Editing a nanobody against a bacterial beta-lactamase

The surface we are looking at belongs to a bacterial beta-lactamase. It is built mostly from helices and their connecting loops, with exposed tyrosines and leucines among polar and charged side chains. Our binder, a nanobody, covers it with three CDR loops and some framework. Every structure here, and every gain, loss or tie, is a computational estimate rather than a measurement.

The target: MKKTFIALSLFTTLVHADLFNDGVKAYENGNYKEAMRLYEKAALQGNTNAQYNLGVMYANGKGVRQDFTKALKWFQIAADHRDASAQYNLGIMYENGRGVRQNKSQAKEFYGQACDNGLQLGCEAYKDLNEKGF

The starting nanobody: EVQLVESGGGLVQPGGSLRLSCAASGGISSGRPMGWFRQAPGKEREFVAAILDAFDKTAYADSVKGRFTISADNSKNTAYLQMNSLKPEDTAVYYCAKQNSGPSIDWGQGTLVTVSS

Numbering runs sequentially along each chain, rather than by an antibody scheme. Each round edits the incumbent, the best design so far, and is compared with it.

Round 1. We begin with P33K/L52I, and predicted affinity is much lower. In the starting design, CDR1's Pro33 rests against target Ser85, Leu119 and Leu121, and CDR2's Leu52 against target Tyr88. The variant has no reliable pose to inspect. A charge beside those leucines may be costly, though either edit could be responsible.

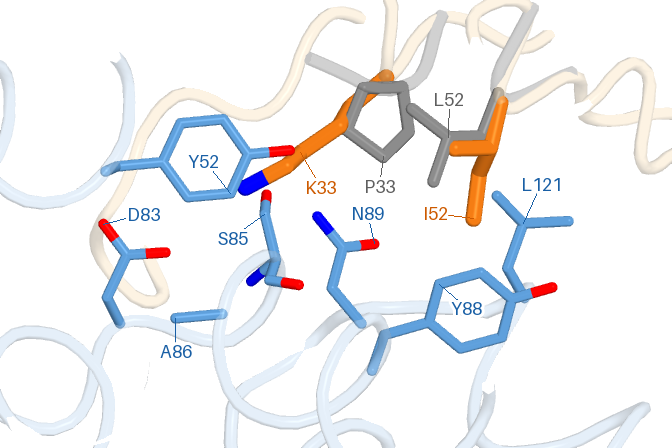
P33K/L52I overlaid on the earlier pose near target Ser85, Tyr88 and Leu121, with old side chains gray, new ones orange and target residues blue. Here and below, any dashes link polar atoms that lie close in one sampled model; a bond that most other predictions lack is treated as absent in the text.

Round 2. A54L/S101N gives higher predicted affinity and becomes the incumbent. In CDR2, Ala54 only grazed the target, whereas leucine reaches target Val56 and Ala59, plausibly covering exposed nonpolar surface. In CDR3, Asn101 settles against target Asp83, which serine hardly reached, and the neighbouring Gly102 gains a backbone hydrogen bond with target Arg82. Either edit may contribute.

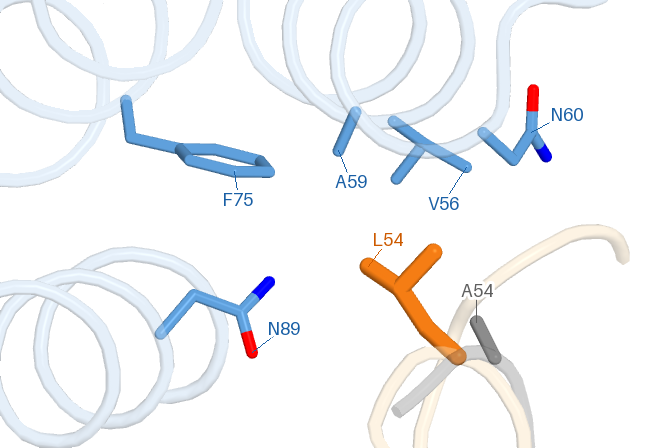
A54L beside target Val56, Ala59 and Asn60.

Round 3. With I51F/Q99R, predicted affinity is higher, and both edits carry forward. CDR2 position 51 only brushes target Leu121, before and after. In CDR3, Arg99 keeps glutamine's contact with target Leu119 and adds hydrogen bonds to the backbone of target Asn117 and Gly118, a likely benefit of its long reach. Framework Asp62 also gains a salt bridge with target Lys127, while binder Gly102 trades its bond to target Arg82 for one to Asn49.

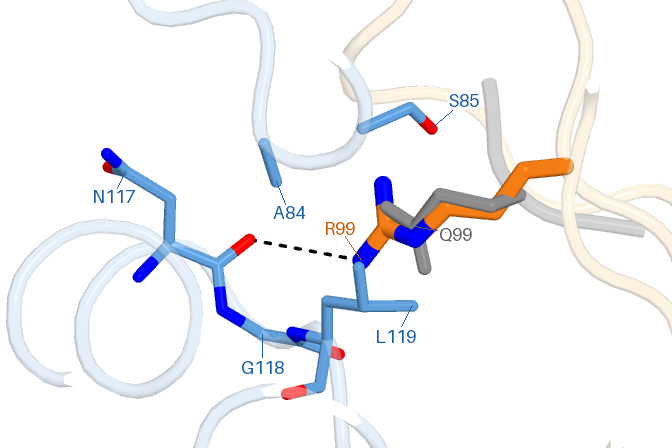
Q99R beside target Asn117, Gly118 and Leu119.

Round 4. Next is S30N/A50Y, for which predicted affinity is far lower. CDR1 position 30 stays at the fringe of the interface. In CDR2, Tyr50 touches target Leu119 as well as Leu121, which alanine already met. The ring may crowd this spot, but the contacts alone don't explain the loss.

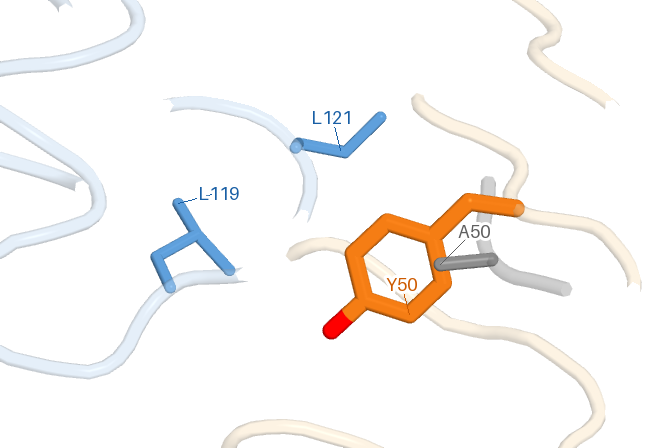
A50Y beside target Leu119 and Leu121.

Round 5. G31F/A59L leaves predicted affinity much lower. In the incumbent, the backbone of CDR1's Gly31 hydrogen-bonds to target Tyr52, and CDR2's Ala59 lies against target Glu124. No dependable pose emerges for the variant. Both edits add bulk where a small residue sits close to the target, so either might obstruct the fit.

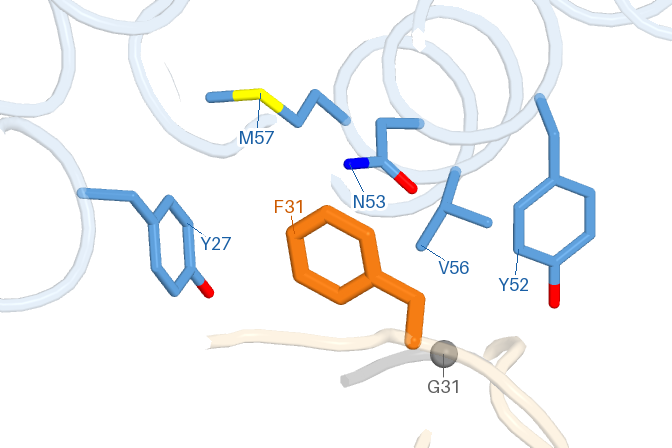
G31F near target Tyr27, Tyr52 and Val56.

Round 6. For A50V/F55W, predicted affinity is essentially unchanged, so the incumbent stays. Val50 meets target Leu121 as alanine did. CDR2's Phe55 lay against target Asn89, Ile92, Met93 and Arg98; tryptophan keeps these, reaches Phe68 and hydrogen-bonds to Asn89. Losses elsewhere, including binder Asp62's salt bridge, may offset those gains.

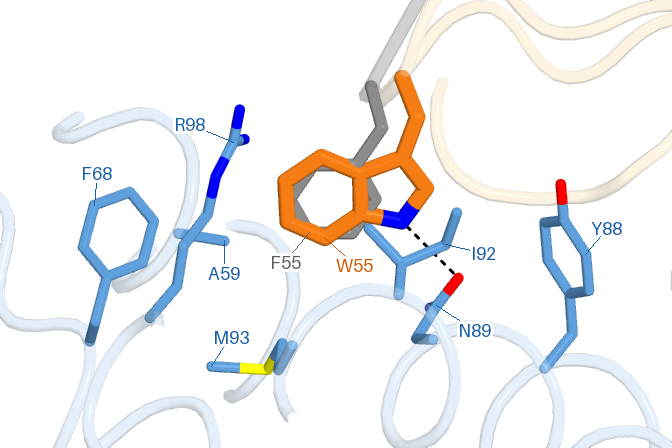
F55W among target Phe68, Asn89, Ile92, Met93 and Arg98.

Round 7. Predicted affinity is lower with S30L/F55H. Leu30 reaches target Tyr27, Asn53, Val56 and Met57, where serine made little contact. His55 hydrogen-bonds to target Asn89 and Arg98 and still touches Ile92, but loses Met93. Perhaps this site values a broad hydrophobic ring over extra polar bonds.

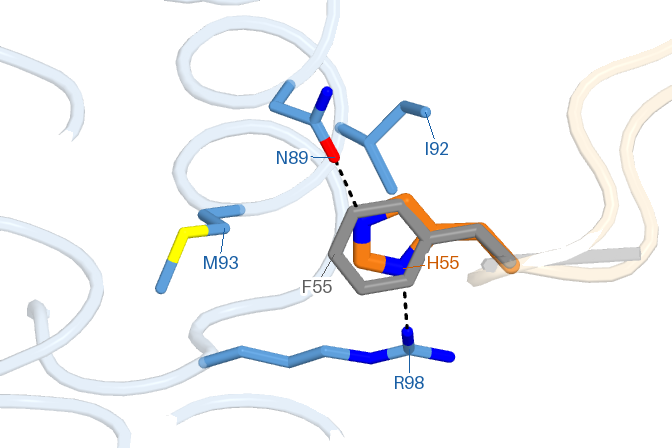
F55H beside target Asn89, Ile92, Met93 and Arg98.

Round 8. Now S30I/L54I/F55V, and predicted affinity is far lower. Ile30 gains contact with target Tyr27, Asn53 and Val56. But where Leu54 covered target Val56, Ala59 and Phe75, isoleucine keeps only Val56, and Val55 keeps only target Ile92. Side chains that branch near the backbone seem unable to span this patch.

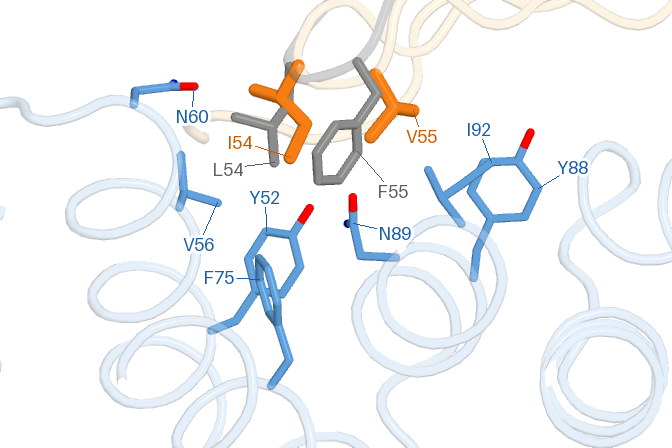
L54I/F55V near target Val56, Phe75 and Ile92.

Round 9. R32M/T58I/R99T makes predicted affinity much lower. CDR1's Arg32 had a salt bridge with target Asp83, hydrogen bonds to Asn49 and Ser85, and contact with Tyr52. Methionine cannot supply that polar network, and threonine is probably too short to replace Arg99's bonds. CDR2's Thr58 was marginal. Without a trustworthy pose, these remain inferences.

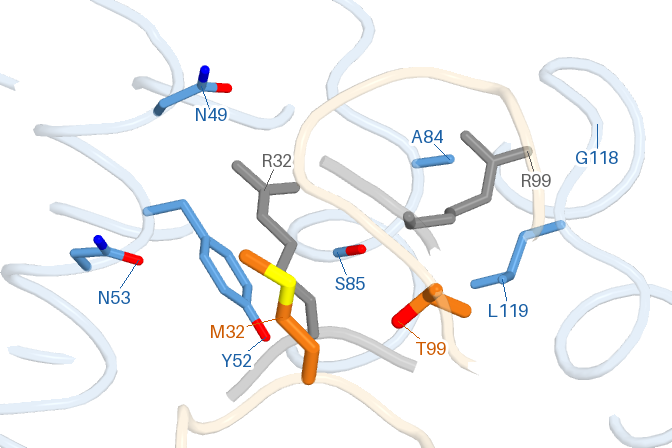
R32M/R99T near target Asn49, Tyr52, Ser85 and Gly118.

Round 10. With G31L/L54I, predicted affinity is far lower, and the complex cannot be modelled with confidence. Leucine may disturb the Gly31 backbone's approach to target Tyr52, as phenylalanine may have. But Ile54 also covered less of the target in round 8, so we cannot separate the two.

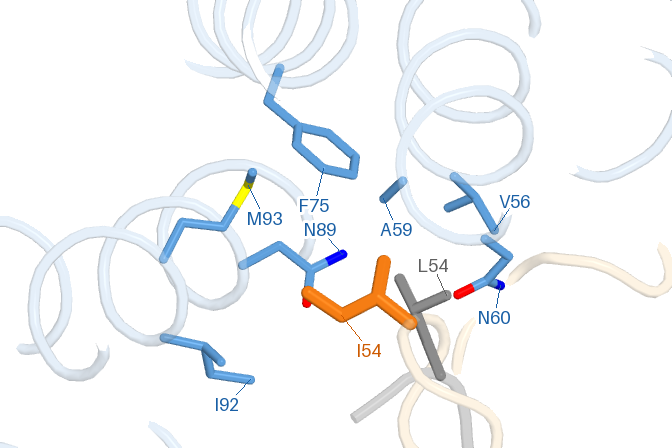
L54I near target Val56, Ala59 and Phe75.

Round 11. F55W/T58K/P103S yields higher predicted affinity and takes over as incumbent. Trp55 keeps target Ile92, Met93 and Arg98, adds Ala59 and Phe68, and hydrogen-bonds to Asn89. Binder Leu54 gains target Asn60, and binder Pro33 regains Ser85. Neither Lys58 nor CDR3's Ser103 holds a steady contact. Tryptophan is the visible gain, yet it only tied alongside A50V, so the credit belongs to the combination.

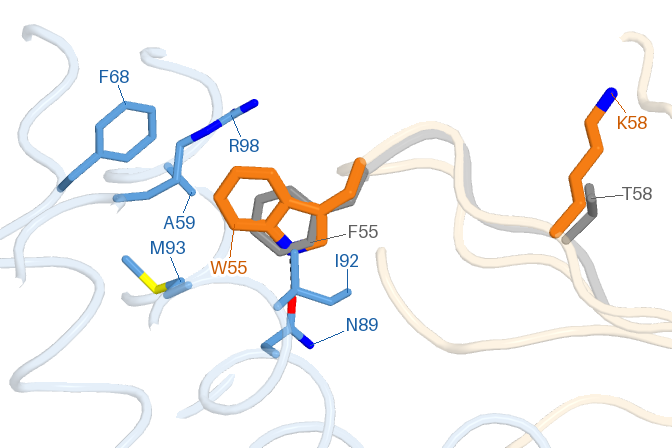
F55W/T58K, with target Ala59, Phe68, Asn89, Ile92, Met93 and Arg98.

Round 12. For L54A/R99H, predicted affinity is lower. Ala54 gives up leucine's hold on target Val56 and Ala59 and merely skims Asn60. His99 still meets target Leu119 but lacks arginine's bond to the Gly118 backbone. Both positions appear to need the longer reach.

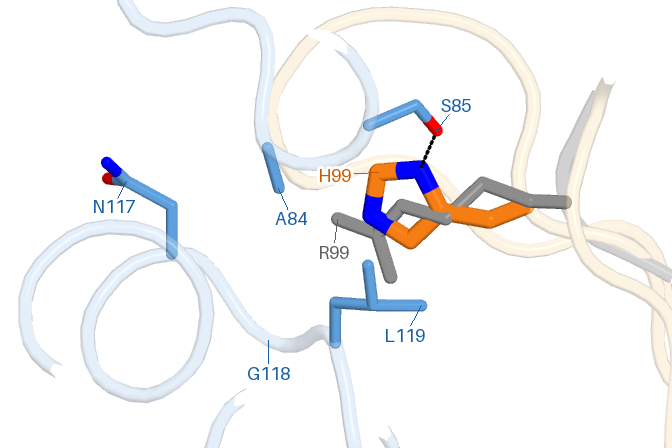
R99H beside target Gly118 and Leu119.

Round 13. Predicted affinity is much lower for G26E/R32G/L54A. CDR1 position 26 only grazes target Glu28 either way, and Ala54 retains just target Val56. Gly32 loses arginine's whole polar network. The nanobody shifts, and its Gly31 no longer bonds to target Tyr52, suggesting that Arg32 helps fix the orientation.

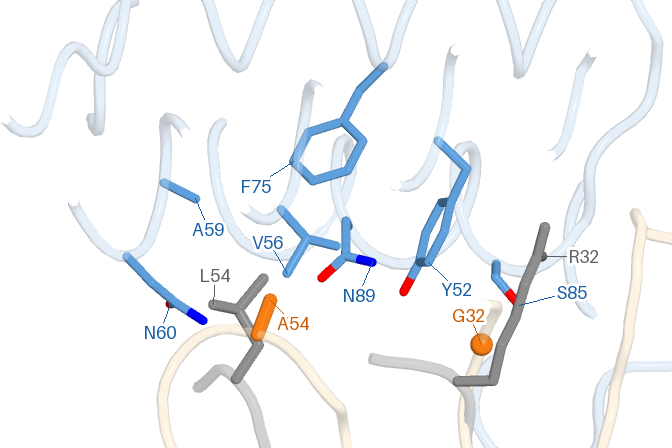
R32G/L54A near target Tyr52, Val56, Ala59 and Ser85.

Round 14. We try L52W/L54E/I105F: predicted affinity is far lower, and the binding pose is unresolved. Tryptophan may be too large for Leu52's place against target Tyr88, while Glu54 would bring charge to target Val56 and Ala59. CDR3's Ile105 had no lasting contact to lose.

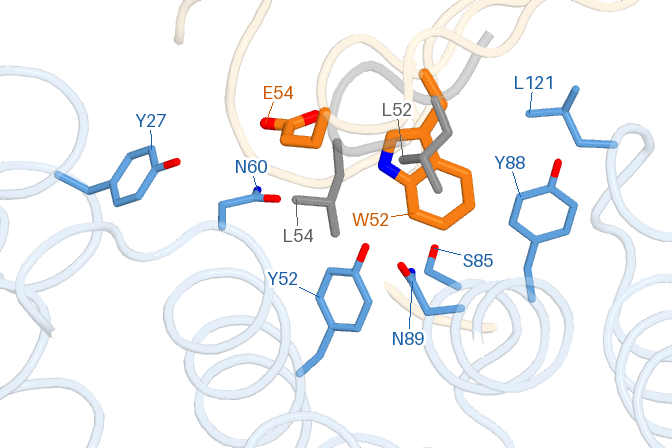
L52W/L54E near target Tyr52, Asn60 and Tyr88.

Round 15. P33I/G102I results in much lower predicted affinity. Ile33 keeps proline's partners, target Ser85, Leu119 and Leu121, and Ile102 presses against target Arg82 and Asp83, which glycine only skirted. Yet the unedited binder Arg32 loses its salt bridge and hydrogen bonds. Either isoleucine may have displaced it.

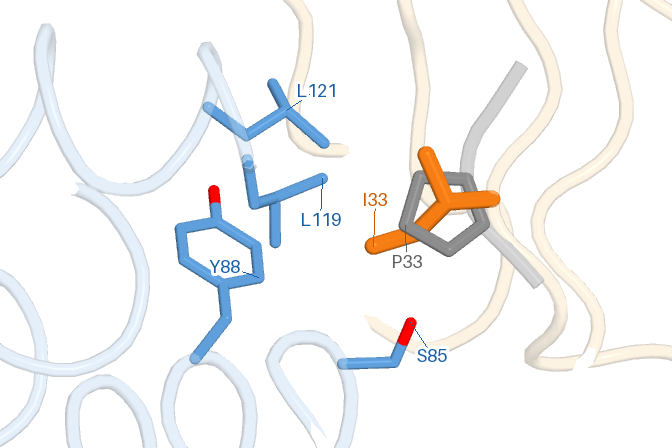
P33I beside target Ser85, Leu119 and Leu121.

Round 16. With R32K/L52R, predicted affinity is far lower, and no credible pose is found. Lysine keeps Arg32's charge but lacks the branched tip that bonds to several partners at once. Arg52 would put a charge where leucine meets target Tyr88. Either could account for the result.

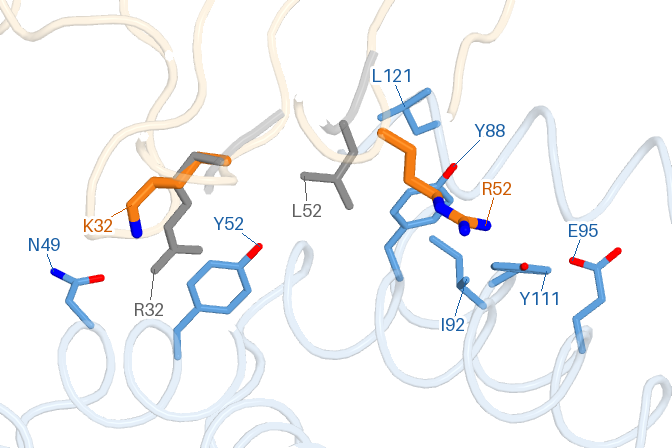
R32K/L52R overlaid on the earlier pose near target Asn49, Tyr52 and Tyr88.

The best design is therefore the round 11 incumbent, carrying I51F/A54L/F55W/T58K/Q99R/S101N/P103S. Its predicted affinity is much higher than the starting nanobody's, and its interface is modelled with confidence.

Its sequence: EVQLVESGGGLVQPGGSLRLSCAASGGISSGRPMGWFRQAPGKEREFVAAFLDLWDKKAYADSVKGRFTISADNSKNTAYLQMNSLKPEDTAVYYCAKRNNGSSIDWGQGTLVTVSS

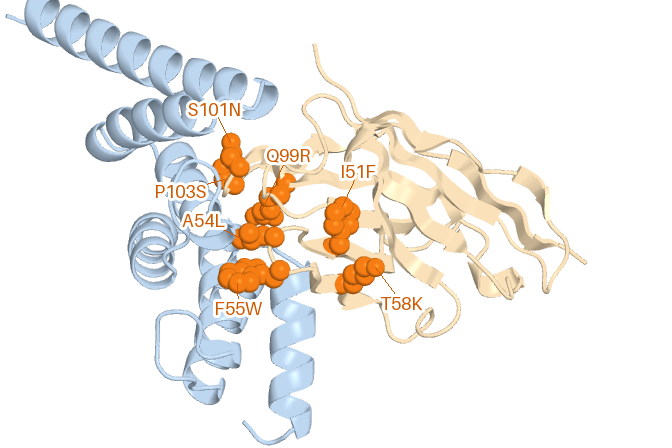
The final complex, with the target pale blue, the binder pale orange and side chains that differ from the start as orange spheres.

So what does this target want? Edits always came in groups, so each preference is an inference. In CDR1, the predictions favor Arg32, bonded to target Asn49, Asp83 and Ser85, flanked by Gly31 at target Tyr52 and Pro33 at target Leu119 and Leu121. In CDR2, they favor Leu52 against target Tyr88, Leu54 across target Val56 and Ala59, and a large aromatic at 55 over target Ile92 and Met93, with tryptophan also bonding to Asn89. In CDR3, they favor Arg99 reaching the target's Gly118 backbone. Framework Phe47 and Asp62 complete the interface at target Gln120, Glu124 and Lys127.

The predictions argue against bulk at binder positions 31, 50, 59 and 102, charge at 33, 52 and 54, and shorter side chains at 54, 55 and 99. Extra contacts at position 30 never came with a gain, and every variant that replaced Arg32 or broke its bonds had much lower predicted affinity.